Scientist: The target is an N-acetyltransferase domain-containing protein from Pseudomonadota: MSDIERHVSDTKGRYVLTRDGVEAELTYSIMSPQRIIADHTGVPDALRGSGAGRELVERLVADARAEGVTIIALCPFVRAQASRHPEWADVFS

The starting nanobody, numbered sequentially, is: EVQLVESGGGLVQAGESLRLSCAASGSTSSINIAGWYRQPPGKQREGVAAINREGSTYYAESVKGRFAISKANAKNTVYLQMNSLRPEDTAVYYCKVRLGGDDYWGQGTQVTVSS

The two are predicted to dock like this:
């Protein structure tokens, strides 16, 4: 089970995955209470190929479902993940 | 200090076009993400369009095909080209830019579309 922290402010949010002392992140901008933009995914070279980026998107999707929020995938990585997972269509627009 | 200067709003007839500009000054950072929001009369503010550092864009369904967001990185300026305007596009339009990890909002510019 991944240990991912979520940090939210008035206009933005950030998911942080820490593995072996190395941080990967996914950030988003808040467009409305029902709509966010996934704008950046940062996976350091030390975590490439480990699934860290996918785990971050999975957590984003889970939270969006629970909160009734739609995700706009501006981040190229998140867009690619969304296209590979048609079962997430309910949270992406 | 960082300042956002919005321009390009006004009164137009349905079917016409306007181009909004939002210029950020007072920062050496480039725009990370920028967007346009609007608040129609008596309604909540809604996101209209956004563009990230790499140039990827988002549009609300109500404006897809009619509005185009763009940026000029050298000028730290974001634009919204609004074509085929409709009365329901009437709103105060705000830009928001993320510079150096911080979000900044413009003062708002009125766009009014008459039939």
């Amino acid at each position: 089970m991944s240990d991912i922290e979520r940090h939210v402010s008035d206009t933005k949010g950030r998911y942080v995955l820490t593995r072996d002392g190395v941080e990967a992140e996914l950030t988003y901008s808040i467009m409305s209470p029902q709509r966010i933009i996934a704008d950046h995914t940062g996976v350091p070279d030390a975590l490439r190929g480990s699934g860290a980026g996918r785990e971050l998107v999975e957590r984003l999707v889970a939270d969006a479902r629970a909160e009734g929020v739609t995700i706009i995938a501006l981040c190229p990585f998140v867009r690619a993940q969304a296209s590979r997972h048609p079962e997430w269509a309910d949270v992406f627009s | 200090e960082v300042q956002l200067v919005e321009s390009g709003g006004g009164l137009v007839q349905a079917g016409e076009s306007l181009r909004l500009s939002c210029a950020a000054s007072g920062s050496t950072s480039s725009i990370n993400i920028a967007g346009w929001y609007r608040q129609p009369p008596g309604k909540q503010r809604e996101g209209v369009a956004a563009i990230n550092r790499e140039g990827s864009t988002y549009y609300a369904e109500s404006v897809k095909g009619r509005f185009a967001i763009s940026k000029a990185n050298a000028k730290n300026t974001v634009y919204l080209q609004m074509n085929s305007l409709r009365p329901e596009d009437t709103a105060v339009y705000y830009c928001k830019v993320r510079l150096g990890g911080d979000d900044y909002w413009g003062q708002g510019t009125q766009v009014t579309v008459s039939s």

All structures and binding outcomes here are computed, not measured.

Does Y58R+G101H make the nanobody bind better?

Colleague: No, predicted binding is worse. Binder Y58 in CDR2 lies against target M31 and I72, and the backbone of G101 in CDR3 hydrogen-bonds to target K12. The variant has no reliable docked position, and neither substitution can be blamed individually.

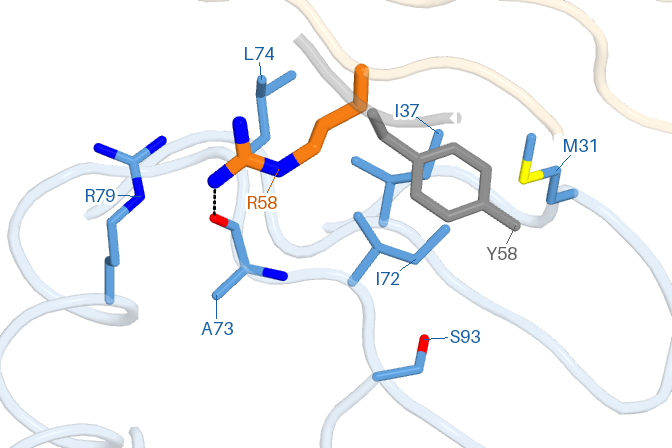
Y58R near target M31, I37 and I72, with the old side chain gray, the new one orange and target residues blue. The close-ups each come from a single predicted structure, whose polar contacts are dashed; the text follows the consensus of the predictions, so the two can differ.

Scientist: Would N52Y in CDR2 count as affinity-maturing?

Colleague: Yes, predicted affinity improves, making this the baseline. Asparagine touches target L74 and hydrogen-bonds to its backbone. Tyrosine bonds to the target's D39 backbone instead and rests against D39, L74, C75 and P76, while binder I33 gains contact with target I37. The broader packing probably helps.

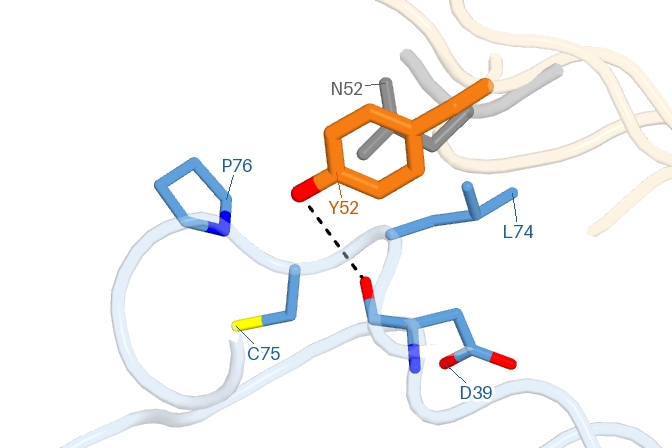
N52Y with target D39, L74, C75 and P76.

Scientist: Is N32H+Y52N+R98K a stronger binder?

Colleague: No, it's predicted to be weaker. In CDR1, H32 loses asparagine's hydrogen bond to the target's D39 backbone, and N52 gives up the tyrosine's wider packing. In CDR3, K98 loses arginine's salt bridge to target D39 and hydrogen bond to S29. Any of these could contribute.

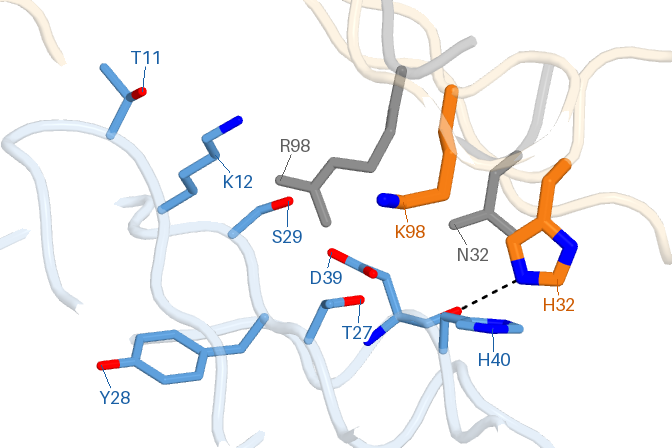
R98K and N32H near target S29, D39 and H40.

Scientist: Should Y58L be avoided?

Colleague: Yes, predicted binding drops sharply. The baseline tyrosine sits against target M31, R35, I37 and I72, and leucine yields no dependable pose. A greasy side chain alone seems insufficient for this largely hydrophobic patch.

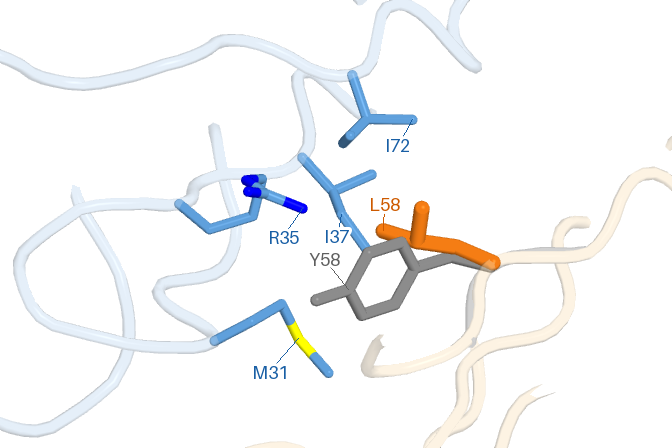
Y58L laid onto the baseline pose, with target M31, R35, I37 and I72.

Scientist: Does Y58W improve binding?

Colleague: No, it's expected to bind far worse, again without a convincing pose. Tryptophan is aromatic but bulkier and lacks the hydroxyl, so the same patch may need tyrosine's particular shape.

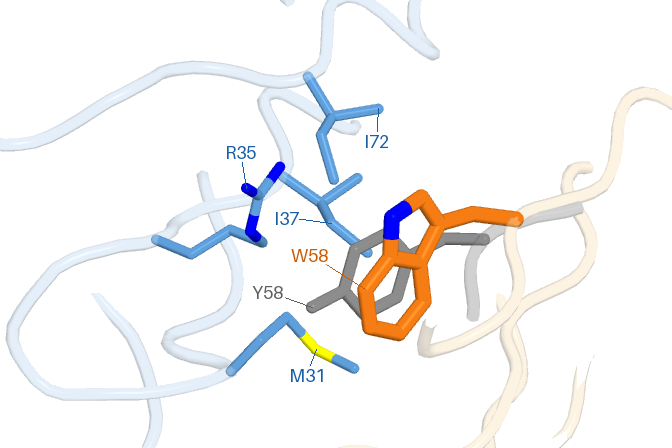
Y58W with target M31, R35, I37 and I72.

Scientist: Would R98K alone mature affinity?

Colleague: No, it erodes predicted affinity, and the docking becomes uncertain. Arginine engages target S29 and D39, despite lying near positively charged K12. Lysine keeps the charge, so charge alone apparently doesn't explain arginine's contribution.

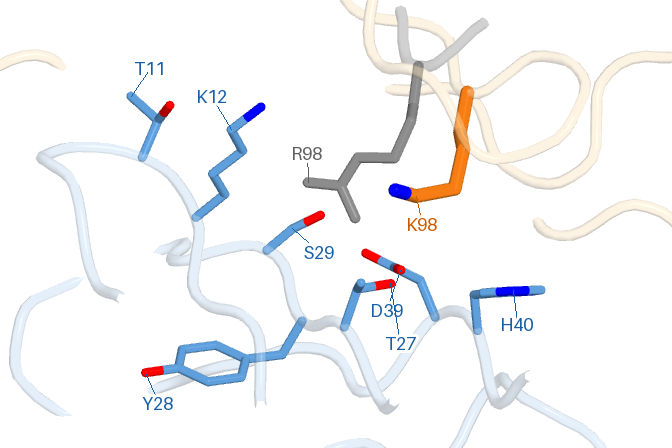
R98K near target K12, S29 and D39.

Scientist: Is L99E+G101Y, in CDR3, a stronger binder?

Colleague: Yes, it's modelled as stronger and becomes the baseline. Neither residue at 99 touches the target consistently. Y101 keeps glycine's backbone bond to target K12, adds packing against K12, G13, R14 and T27, and hydrogen-bonds to the R14 backbone. Binder K96 also bonds to target S29, and binder R98 no longer crowds K12. Tyrosine looks like the main contributor, but it isn't tested alone.

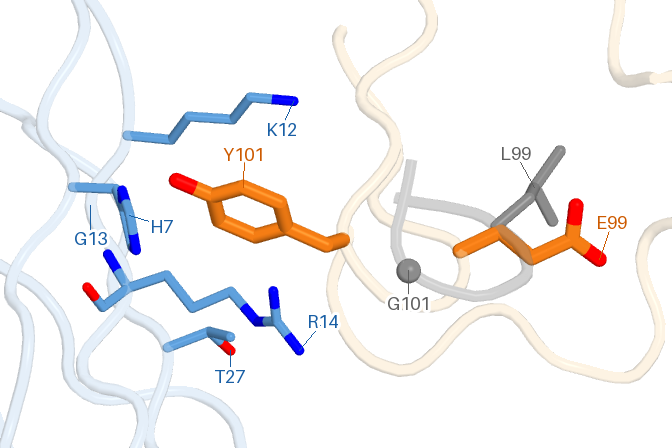
G101Y and L99E near target K12, G13, R14 and T27.

Scientist: Should Y58N be avoided?

Colleague: Yes, computed binding falls steeply. Tyrosine covers target M31, I37 and I72, whereas the small, polar asparagine reaches only I72. Binder I33 and Y52 also lose packing, suggesting that Y58 helps seat its neighbors.

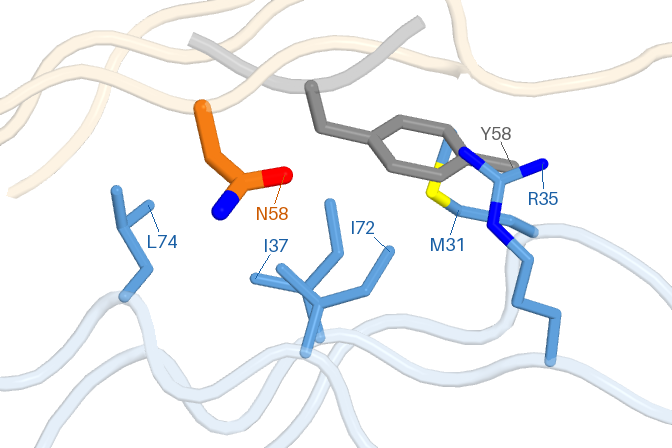
Y58N with target M31, I37 and I72.

Scientist: Does E54D in CDR2 help binding?

Colleague: Yes, predicted binding goes up, and this is the new baseline. Glutamate only grazes target P76, while aspartate forms a salt bridge with R79 on a target helix. The shorter side chain seems to place the same charge more usefully.

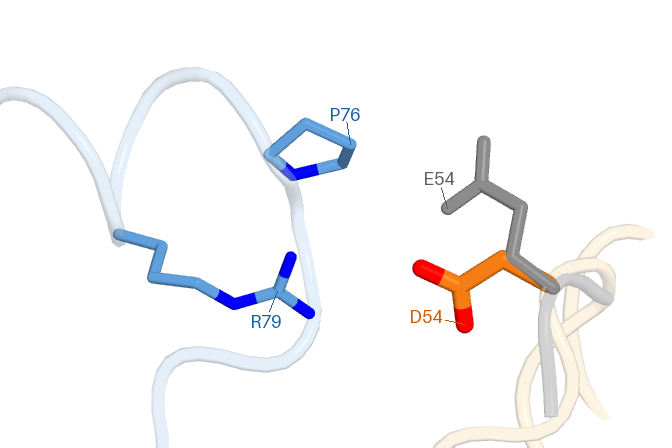
E54D with target P76 and R79.

Scientist: Would N32H+R98D+G100S be affinity-maturing?

Colleague: No, predicted affinity suffers badly. In the baseline, N32 brushes target H40, G100 makes no lasting contact, and R98 bonds to target Y28, S29 and D39. Aspartate could repel D39, but with no trustworthy pose and several substitutions, the cause stays open.

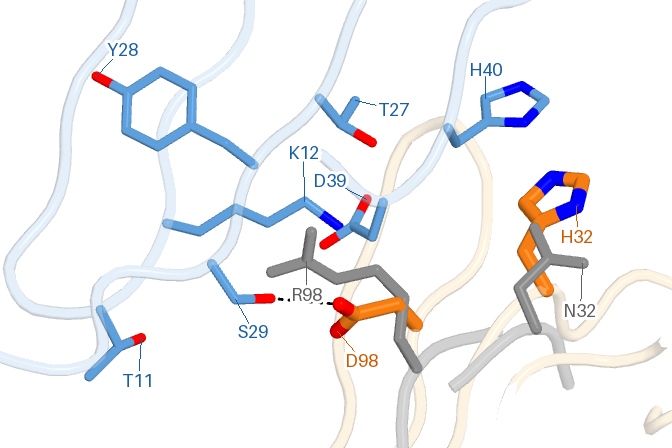
R98D and N32H near target Y28, S29, D39 and H40.

Scientist: Is D54A+Y101W+D103G a stronger binder?

Colleague: No, it's predicted to be much weaker, with no settled pose. Alanine cannot form the salt bridge to target R79, and tryptophan may fit poorly along target K12 to R14. Glycine replaces a CDR3 aspartate that only skims target T11 and K12. Their effects can't be separated.

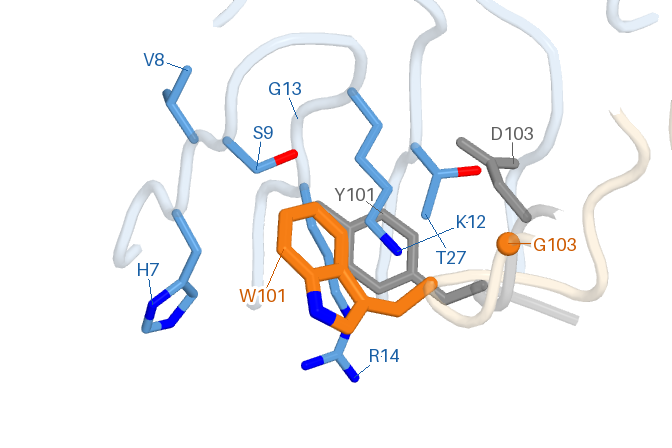
Y101W and D103G near target K12, G13, R14 and T27.

Scientist: Should A50L+Y52E+S56K, all in CDR2, be avoided?

Colleague: Yes, modelled binding drops heavily. L50 adds packing against target M31 and I37, but E52 retains only L74 from tyrosine's contacts. K56 loses serine's hydrogen bond to target R79, and binder I33 and Y37 lose packing. A new salt bridge from binder E61 to target R35 evidently doesn't compensate.

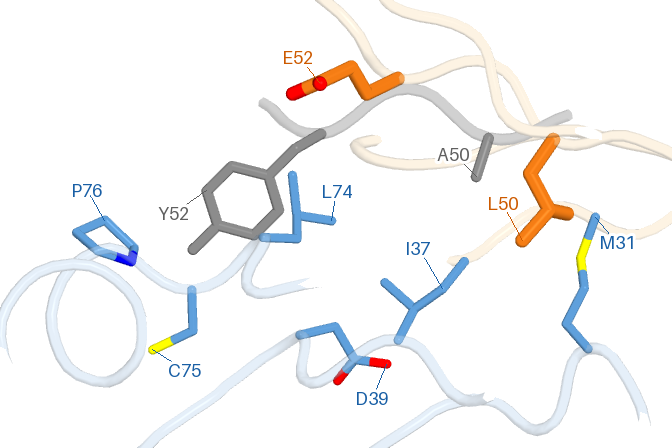
Y52E and A50L near target M31, I37, D39 and L74.

Scientist: Does N32H alone improve binding?

Colleague: No, predicted binding stays about the same, so the baseline keeps N32. Histidine rests against target D39 and H40, where asparagine hardly reaches H40, but the extra contact brings no clear benefit.

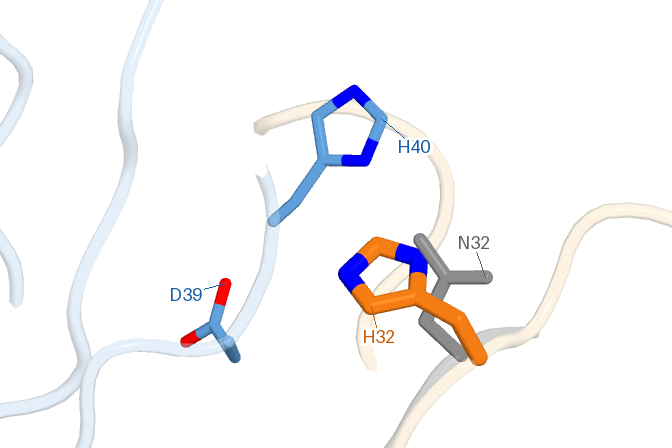
N32H with target D39 and H40.

Scientist: Would T57N+Y58R+D103H mature affinity?

Colleague: No, predicted affinity falls greatly, and no reliable pose emerges. Binder T57 and D103 make only glancing contacts, whereas Y58 covers the patch around target I37. Losing that ring is the likeliest cause, given the single substitutions there, though it isn't isolated here.

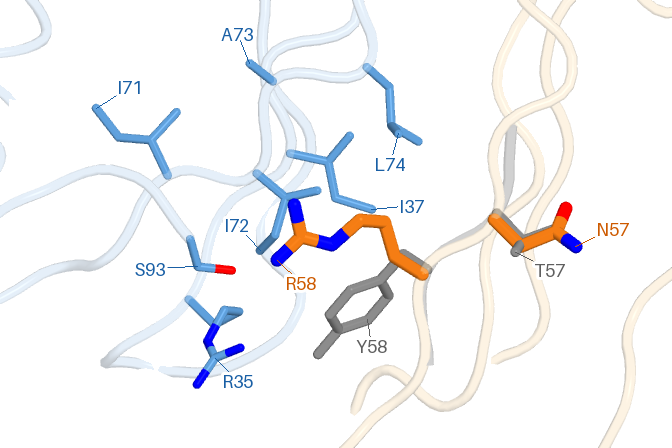
Y58R and T57N laid onto the baseline pose, near target R35, I37, I72 and L74.

Scientist: Is S56G a stronger binder?

Colleague: No, it's expected to bind about as well, and the baseline stands. Serine's hydrogen bond to target R79 gives way to a faint touch on L74, while binder N32 gains a bond to the target's D39 backbone. The serine bond appears dispensable or compensated.

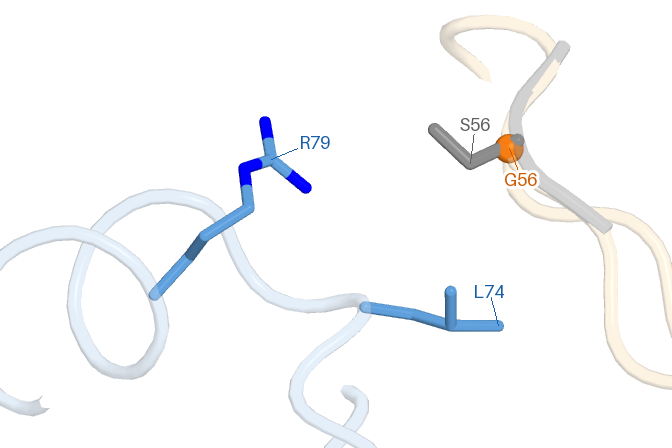
S56G with target L74 and R79.

Scientist: Should Y52N+R98D+G100S be avoided?

Colleague: No, it boosts predicted binding and becomes the baseline. N52 loses contact with target C75 and P76 but hydrogen-bonds to the backbones of both D39 and L74. D98 keeps a bond to target S29 and lies against K12, although the D39 salt bridge gives way to like charges in close proximity. S100, unlike glycine, bonds to target E25 and, through its backbone, K12. Binder E99 and K96 gain bonds to target K12 and T11 respectively, while Y101 lets go of K12.

CDR3 seems to form a different hydrogen-bond network. R98D+G100S fares far worse in the predictions alongside H32 and Y52, so its value apparently depends on the surrounding residues.

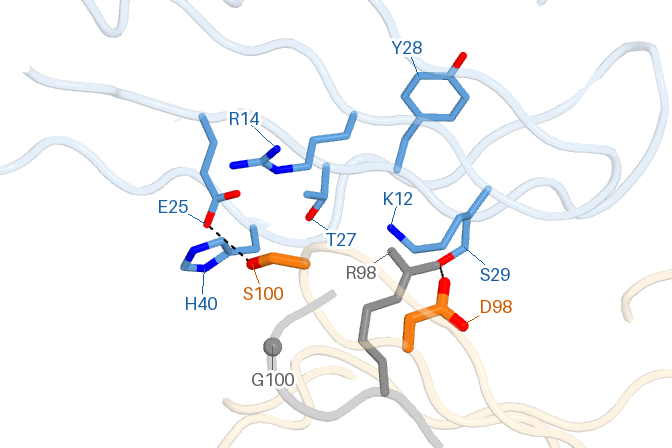
R98D and G100S near target K12, E25 and S29.

Scientist: Which design is best overall?

Colleague: That last variant, predicted to bind far better than the start, with a confidently modelled interface. It carries E54D+R98D+L99E+G100S+G101Y, with asparagine restored at 52: EVQLVESGGGLVQAGESLRLSCAASGSTSSINIAGWYRQPPGKQREGVAAINRDGSTYYAESVKGRFAISKANAKNTVYLQMNSLRPEDTAVYYCKVDESYDDYWGQGTQVTVSS

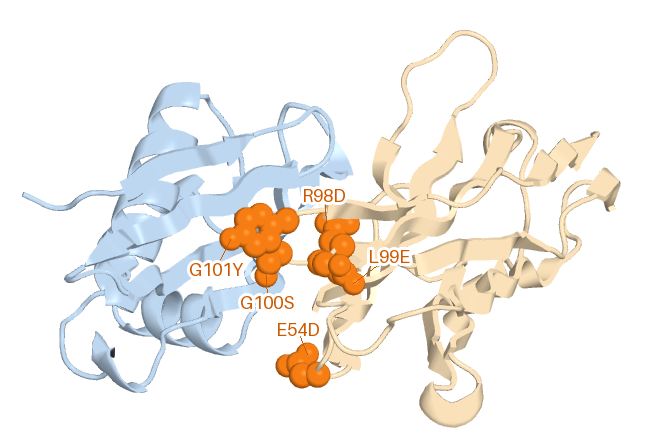
The final complex, with the target pale blue, the binder pale orange and side chains that differ from the start as orange spheres.

Scientist: What does this target want from a binder?

Colleague: The predictions favor tyrosine at binder 58, covering target M31, R35, I37 and I72, with binder I33 and framework Y37 packing alongside. They favor aspartate at 54 to pair with target R79. Position 52 suits tyrosine or asparagine, depending on context, to meet target D39 and L74.

In CDR3, they favor Y101 against target R14 and a polar network, with D98, E99 and S100 together engaging target S29, K12 and E25. Positions 32 and 56 tolerate the single substitutions tried.

They argue against leucine, tryptophan or asparagine at 58, probably arginine there too, and lysine in place of R98. Nor do they support assuming that R98D+G100S works independently of its neighbors.